Designing a minibinder against an HxlR-type helix-turn-helix protein

The target was an HxlR-type helix-turn-helix domain-containing protein from Streptomycetaceae.

Target sequence: MEVISGKWKVLVLWALRDQARRFGDLRRQVPGVSEKVLIQQLRELEADGIVLRETYDEAPLRVEYSLTEDGLALELALRPLGAWGRGRLPVQASDAS

Starting minibinder, 67 residues: SRRERARKLFEAAQEIFRDFVAELERALREGEDESEEELERAIDSLFNRYLERALRAFRRVKREEAA

The predicted pose of the binder on its target:
Amino acid sequence: MEVISGKWKVLVLWALRDQARRFGDLRRQVPGVSEKVLIQQLRELEADGIVLRETYDEAPLRVEYSLTEDGLALELALRPLGAWGRGRLPVQASDAS
Amino acid sequence: SRRERARKLFEAAQEIFRDFVAELERALREGEDESEEELERAIDSLFNRYLERALRAFRRVKREEAA
Repeated sequence: MEVISGKWKVLVLWALRDQARRFGDLRRQVPGVSEKVLIQQLRELEADGIVLRETYDEAPLRVEYSLTEDGLALELALRPLGAWGRGRLPVQASDAS
Repeated sequence: SRRERARKLFEAAQEIFRDFVAELERALREGEDESEEELERAIDSLFNRYLERALRAFRRVKREEAA
């Protein structure tokens, strides 16, 4: 029973706002999220065309997540709501600067 | 176009955020007798509902532009 919380999606959008990230990096930017929940959130965001998952043919295989153009527009449009939601969740691990 | 899609999304998001703030203010006013935990849960639920509205608007705008 996964309670799909929009607050996780808001943190993901924020973490991807300015750079692509591997899964581990992204998880560090969304403190408190479980691996299972983050995977599900990314799948939903990918299905909606908000997040792009890119696979680079390297050894080991490198997978990165980023915002599509539509995803970036969504993040910008929802920034007031997102900021409110981020204030209710654990502070992101990255420095606030 | 990309510009038109962004504008429509921005307009929908502004309306959605305004409605969210109005409902939040009502919940805080009417929930003065609730426990802090009950109020937080209600506010989280409200936030999730309005985010889902935004996602639906995003999907609709994207669908219309793809046509």

The target's site was a mostly helical, hydrophobic surface including Val10, Leu74, Ala77, Leu78, Leu81 and Trp84, with charges at Lys7, Asp48, Glu69, Asp70 and Arg88. The binder laid two helices against it. All structures and binding effects described here were computed predictions, not measurements.

Each trial altered the template, meaning the best design so far. Swapped residues always belonged to the binder, and the partners they touched to the target.

Trial 1. Arg2→Glu and Phe17→Leu altered the first helix, where Arg2 formed a salt bridge with Glu69 and Phe17 lay against Pro80 and Leu81. Predicted binding went down. No reliable pose emerged; charge repulsion or the missing ring could have been responsible.

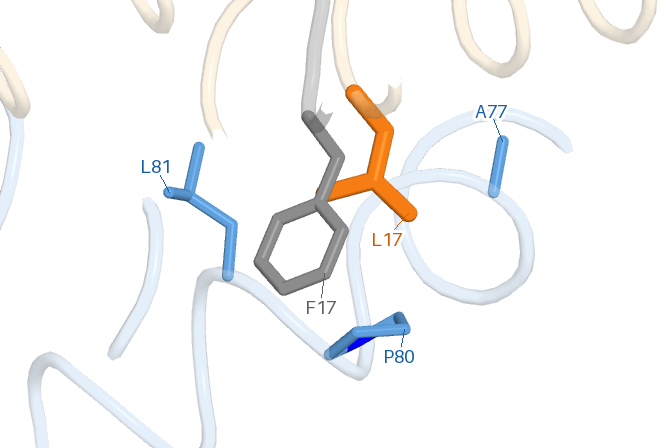
Phe17→Leu near target Ala77, Pro80 and Leu81, with the old side chain gray, the new one orange and target residues blue. Dashes in these pictures mark polar contacts in a single prediction; some don't hold up in repeat predictions, and the text doesn't count them.

Trial 2. Phe47→Leu replaced a second-helix ring that touched Lys7, Val10, Leu81, Trp84 and Gly85. With the template as baseline, the swap lowered predicted affinity. The binder could not be placed with confidence, perhaps because leucine was too small to span those residues.

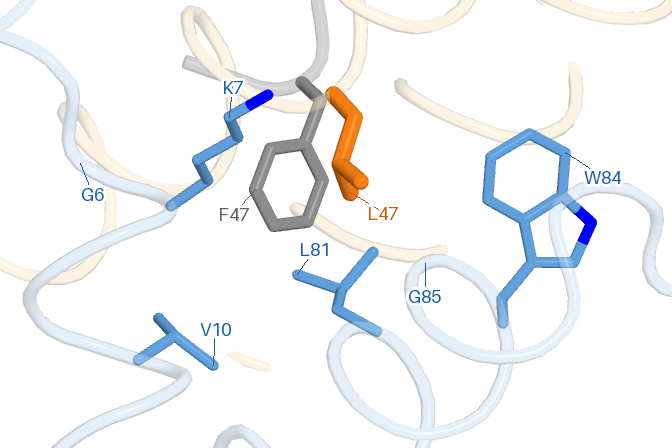
Phe47→Leu among target Lys7, Val10, Leu81 and Trp84.

Trial 3. Ala54→Leu and Phe58→Val changed the second helix, where Ala54 met Leu78 and Phe58 rested on Ile50, Asp70 and Leu74. The pair's modelled affinity trailed the template's. The pose was uncertain, leaving crowding at 54 and lost packing at 58 both plausible.

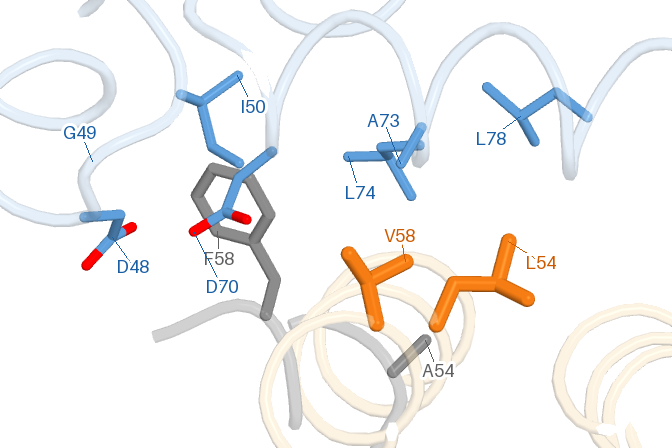
Ala54→Leu and Phe58→Val near target Ile50, Asp70, Leu74 and Leu78.

Trial 4. Phe20→Leu removed a first-helix ring from Leu81 and Trp84. Afterward, the binder showed a large predicted loss in affinity. No dependable pose remained, suggesting that hydrophobicity without the ring's breadth was insufficient here.

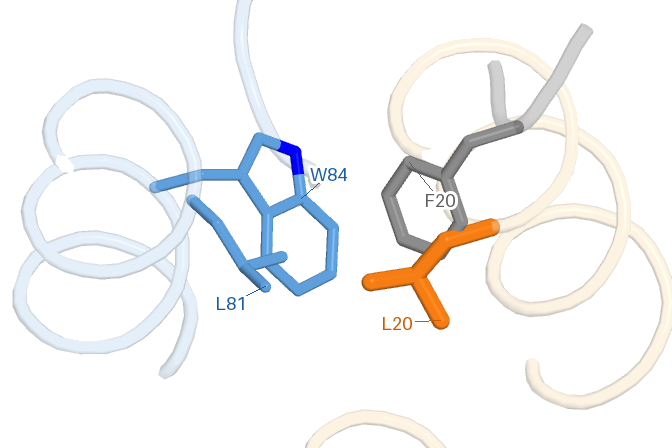
Phe20→Leu beside target Leu81 and Trp84.

Trial 5. Ile43→Leu and Asn48→Asp lay in the second helix, where Ile43 touched Trp84 and Arg88 and Asn48 hydrogen-bonded to the Gly6 backbone. Computed binding rose sharply, and this became the template. Leu43 kept the same partners, while the binder's Asp48 touched and hydrogen-bonded to Ser5. Aspartate's strength as a hydrogen-bond acceptor or leucine's preference for helices may have helped; neither swap was tested alone.

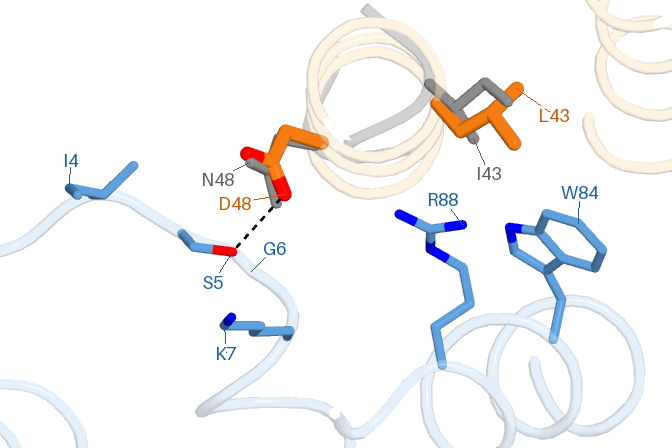
Ile43→Leu and Asn48→Asp with target Ser5, Gly6, Trp84 and Arg88.

Trial 6. Leu51→Ser shortened a second-helix residue lying against Gly6 and Val10. Relative to the template, it raised predicted affinity and was kept. Ser51 retained both contacts, the binder's Phe47 reached Leu11, and its Asp48 gained packing and a backbone hydrogen bond at Lys7, although its Leu9 eased off Ala77. The smaller side chain probably let this helix settle closer.

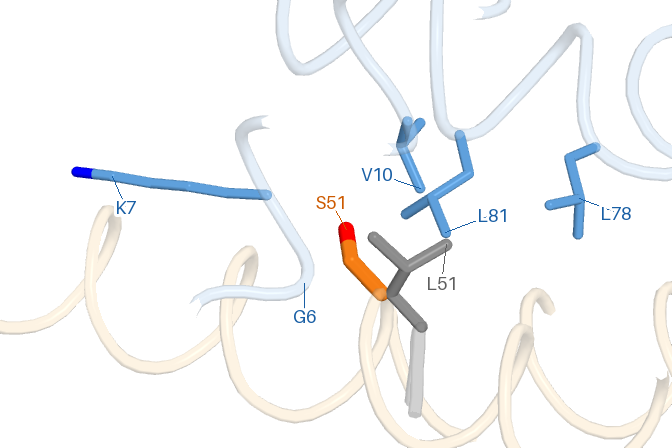
Leu51→Ser near target Gly6, Lys7 and Val10.

Trial 7. Leu9→Ile reshaped a first-helix residue that only grazed Leu74 and Ala77. Expected affinity roughly equalled that of the template, which stayed. Ile9 rested on Leu74, so either isomer apparently served.

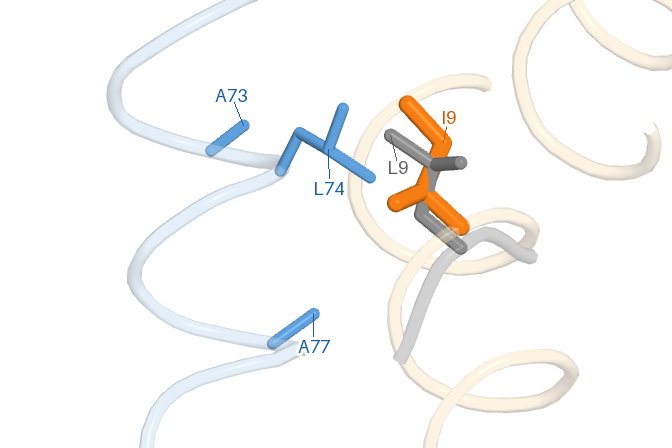
Leu9→Ile beside target Ala73, Leu74 and Ala77.

Trial 8. Leu24→Arg and Ala54→Arg changed one residue per helix, touching Trp84 and Leu78 respectively. The binder then showed a steep predicted loss against the template. No trustworthy pose was found; long, charged side chains probably suited one or both hydrophobic spots poorly.

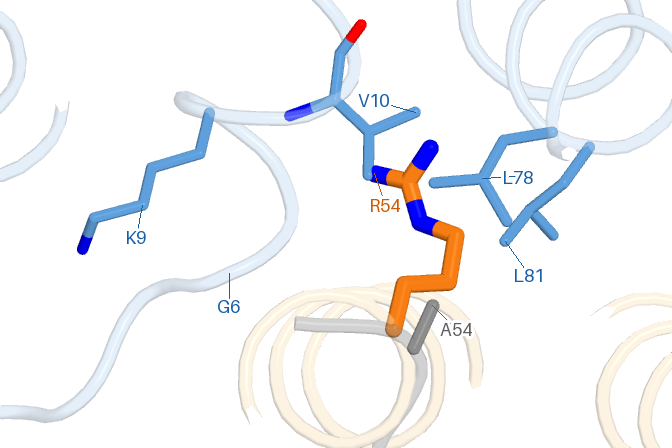
Ala54→Arg, laid onto the template's pose, near target Val10, Leu78 and Leu81.

Trial 9. Val21→Phe enlarged a first-helix residue with no consistent target contact. Modelled binding fell. Phe21 also found no lasting partner, while the binder's Phe17 gained Leu78 and its Glu40 a backbone hydrogen bond with Arg88. These contacts did not explain the loss.

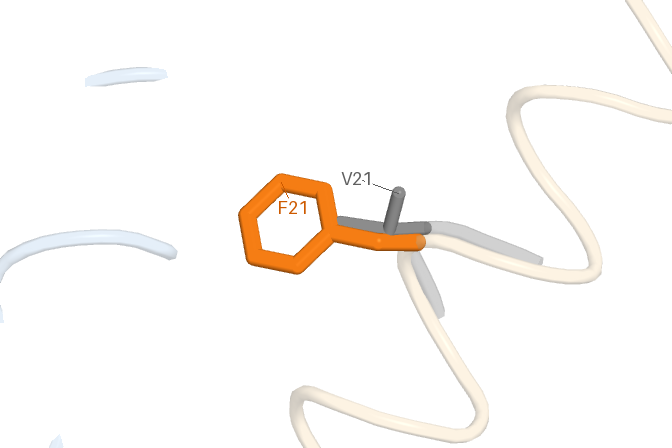
Val21→Phe, with no target residue close enough to draw.

Trial 10. Phe17→Val replaced the ring lying on Pro80 and Leu81. Against the template, it lowered computed affinity. Val17 touched Leu78 and Pro80 but not Leu81, and among other shifts the binder's Asp44 stopped packing against Lys7. As trial 1 also hinted, this position seemed to need the larger side chain.

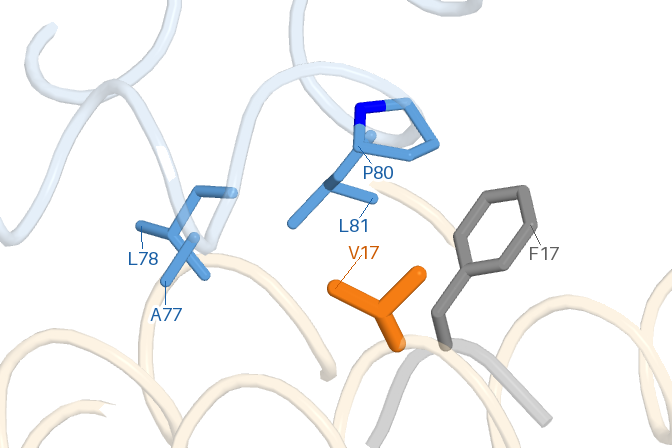
Phe17→Val near target Leu78, Pro80 and Leu81.

Trial 11. Glu52→Gln neutralized a second-helix residue that brushed Ser5 and Gly6. Predicted affinity about matched the template's, and the swap was not kept. Gln52 skimmed those residues and Ile4, while the binder's Arg59 lost packing against target Asp48. The charge at 52 appeared unimportant.

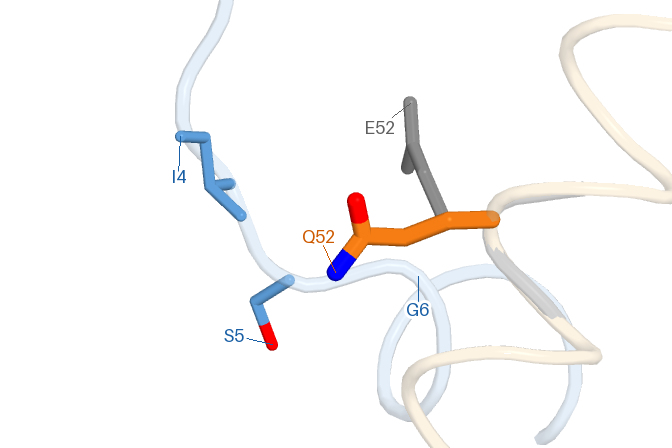
Glu52→Gln beside target Ile4, Ser5 and Gly6.

Trial 12. Leu24→Lys and Phe47→Tyr altered two partners of Trp84; Phe47 also touched Lys7, Val10, Leu11, Leu81 and Gly85. After these swaps, the binder lost predicted affinity. Lys24 still met Trp84, while Tyr47 hydrogen-bonded to the Leu81 backbone but left Val10 and Leu11. Added polarity at either hydrophobic position may have cost more than that bond repaid.

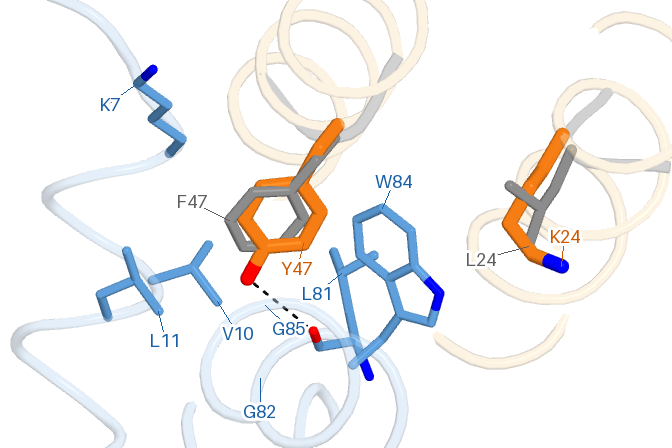
Leu24→Lys and Phe47→Tyr with target Val10, Leu11, Leu81 and Trp84.

Trial 13. Phe20→Ile came with Leu55→Phe in the second helix; Phe20 had touched Leu81 and Trp84, and Leu55 Gly6 and Lys9. Modelled affinity trailed the template's by far. Phe55 spread across Lys9, Val10, Leu13, Leu45, Ile50 and Leu74, but binder positions 17 and 20 both lost Leu81, and the binder's Asp44 lost its salt bridge to Lys7. Trial 4 made position 20 the likelier cause, though Phe55 may also have displaced the binder.

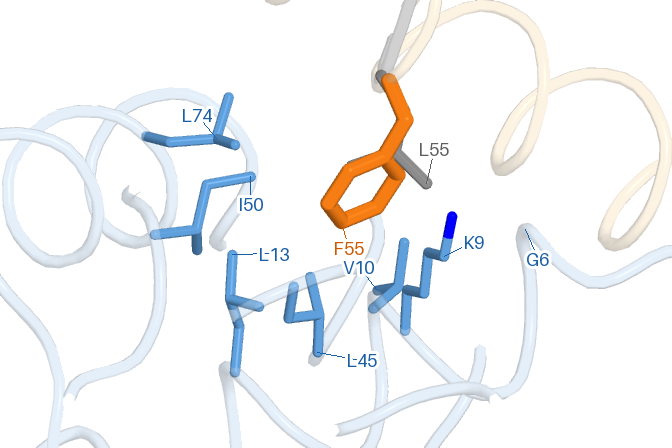
Leu55→Phe among target Lys9, Val10, Leu13, Leu45 and Ile50.

Trial 14. Ala6→Leu and Lys62→Met lay near the binder's two termini. Ala6 had no regular partner, whereas Lys62 formed a salt bridge with Asp70 and hydrogen-bonded to the backbone of target Asp48. The pair raised predicted affinity over the template and was carried forward. Leu6 only grazed Ala73, and Met62 Asp70, while the binder's Arg2 took up a bridge to Asp70 and its Leu55 left Gly6. The new bridge may have compensated, but the contacts did not clearly explain the gain.

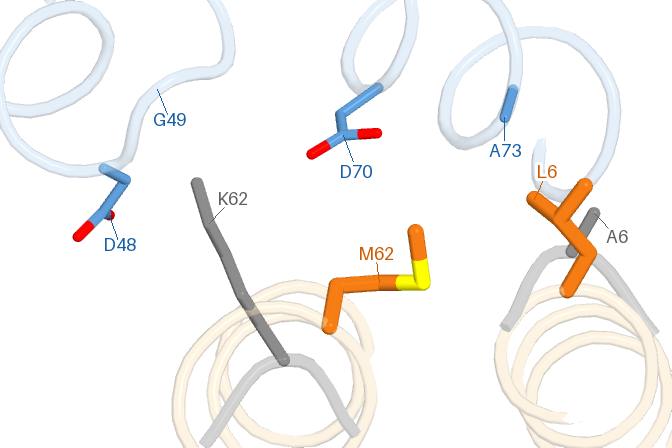
Ala6→Leu and Lys62→Met near target Asp48, Asp70 and Ala73.

Trial 15. Glu52→Gln recurred on the new template, where Glu52 still brushed Ser5 and Gly6. Predicted binding stayed about level, and the template stood. Gln52 touched Ser5 and hydrogen-bonded to the Ile4 backbone, and the binder's Asp48 gained a hydrogen bond to Ser5. Such bonds may merely have replaced ones to water.

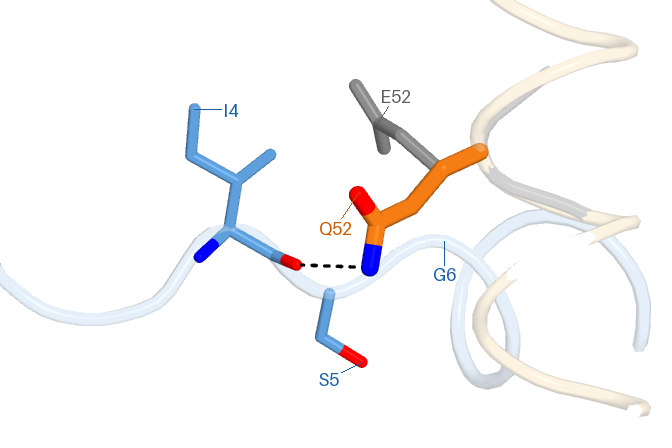
Glu52→Gln near target Ile4, Ser5 and Gly6.

Trial 16. Leu9→Ile joined Val21→Phe; Leu9 now rested on Ala73 and Leu74, while Val21 still lacked a steady partner. Together they lowered computed affinity far below the template's. Ile9 kept only Leu74, Phe21 stayed unengaged, and the Asp70 bridge passed from the binder's Arg2 to its Arg5. Trials 7 and 9 pointed toward Phe21, perhaps through disturbed packing within the binder, without accounting for the size of the drop.

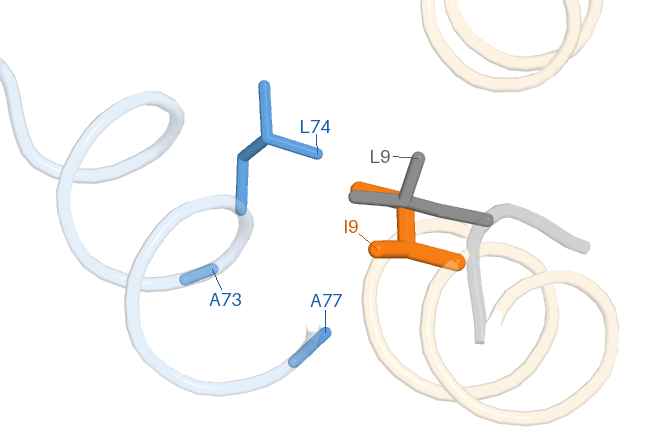
Leu9→Ile near target Ala73, Leu74 and Ala77.

Trial 17. Leu9→Ile and Phe10→Leu changed neighbors, the first touching Ala73 and Leu74, the second Leu76 and Ala77. Expected affinity fell short of the template's. Ile9 lost Ala73 and Leu10 lost Leu76, despite new contacts elsewhere. Since Leu9→Ile alone had been neutral on an earlier template, the missing ring was the likelier cause.

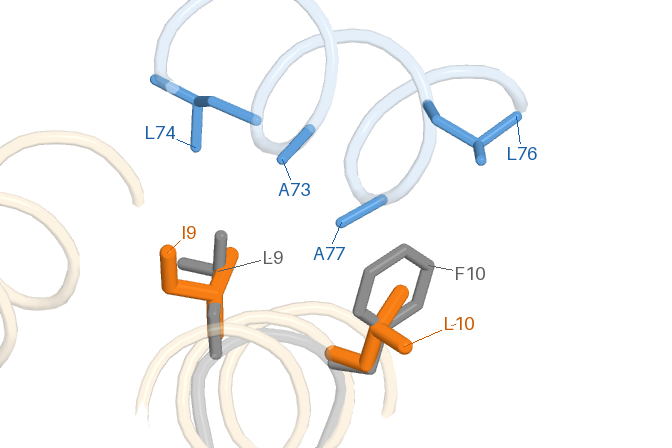
Leu9→Ile and Phe10→Leu with target Ala73, Leu74, Leu76 and Ala77.

Trial 18. Phe10→Val and Asp44→Leu replaced the ring on Leu76 and Ala77 and the second helix's salt bridge to Lys7. Afterward, the binder showed a large predicted loss in affinity. Val10 held no lasting contact, and Leu44 merely grazed Leu89. Lost packing and lost charge pairing could both have contributed.

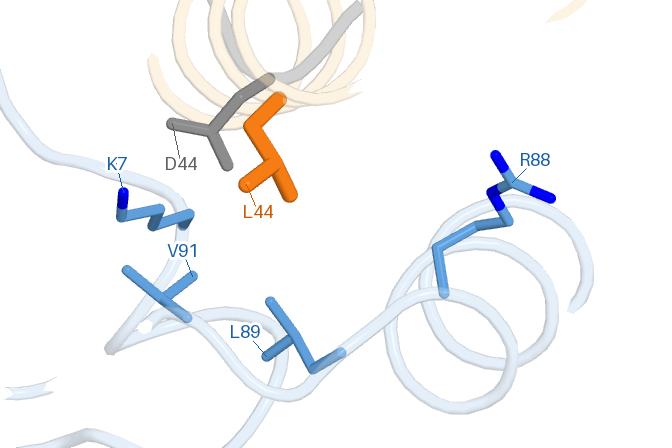
Asp44→Leu near target Lys7, Arg88 and Leu89.

The best design came from trial 14 and carried Ala6→Leu, Ile43→Leu, Asn48→Asp, Leu51→Ser and Lys62→Met. Its interface was modelled with confidence, and its predicted binding far exceeded the starting design's.

Final sequence: SRRERLRKLFEAAQEIFRDFVAELERALREGEDESEEELERALDSLFDRYSERALRAFRRVMREEAA

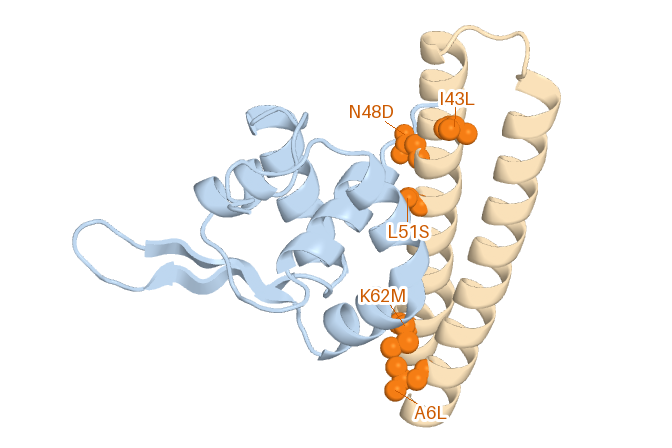
The final complex, with the target pale blue, the binder pale orange and side chains differing from the start as orange spheres.

The predictions favored a binder with phenylalanines at 17, 20 and 47 around target Leu81 and Trp84, where single swaps to smaller side chains each hurt. Paired swaps gave weaker support for keeping the binder's Phe10, Phe58, hydrophobic Leu24 and small Ala54. Facing the target's Ile4 to Lys7 stretch, the predictions favored a small serine at 51 and probably aspartates at 44 and 48, for a salt bridge and backbone hydrogen bonds respectively. Binder position 52 accepted glutamate or glutamine. The changes to avoid were shrinking the interface rings, placing phenylalanine at 21 and, less certainly, adding charge or polarity at 24, 47 or 54.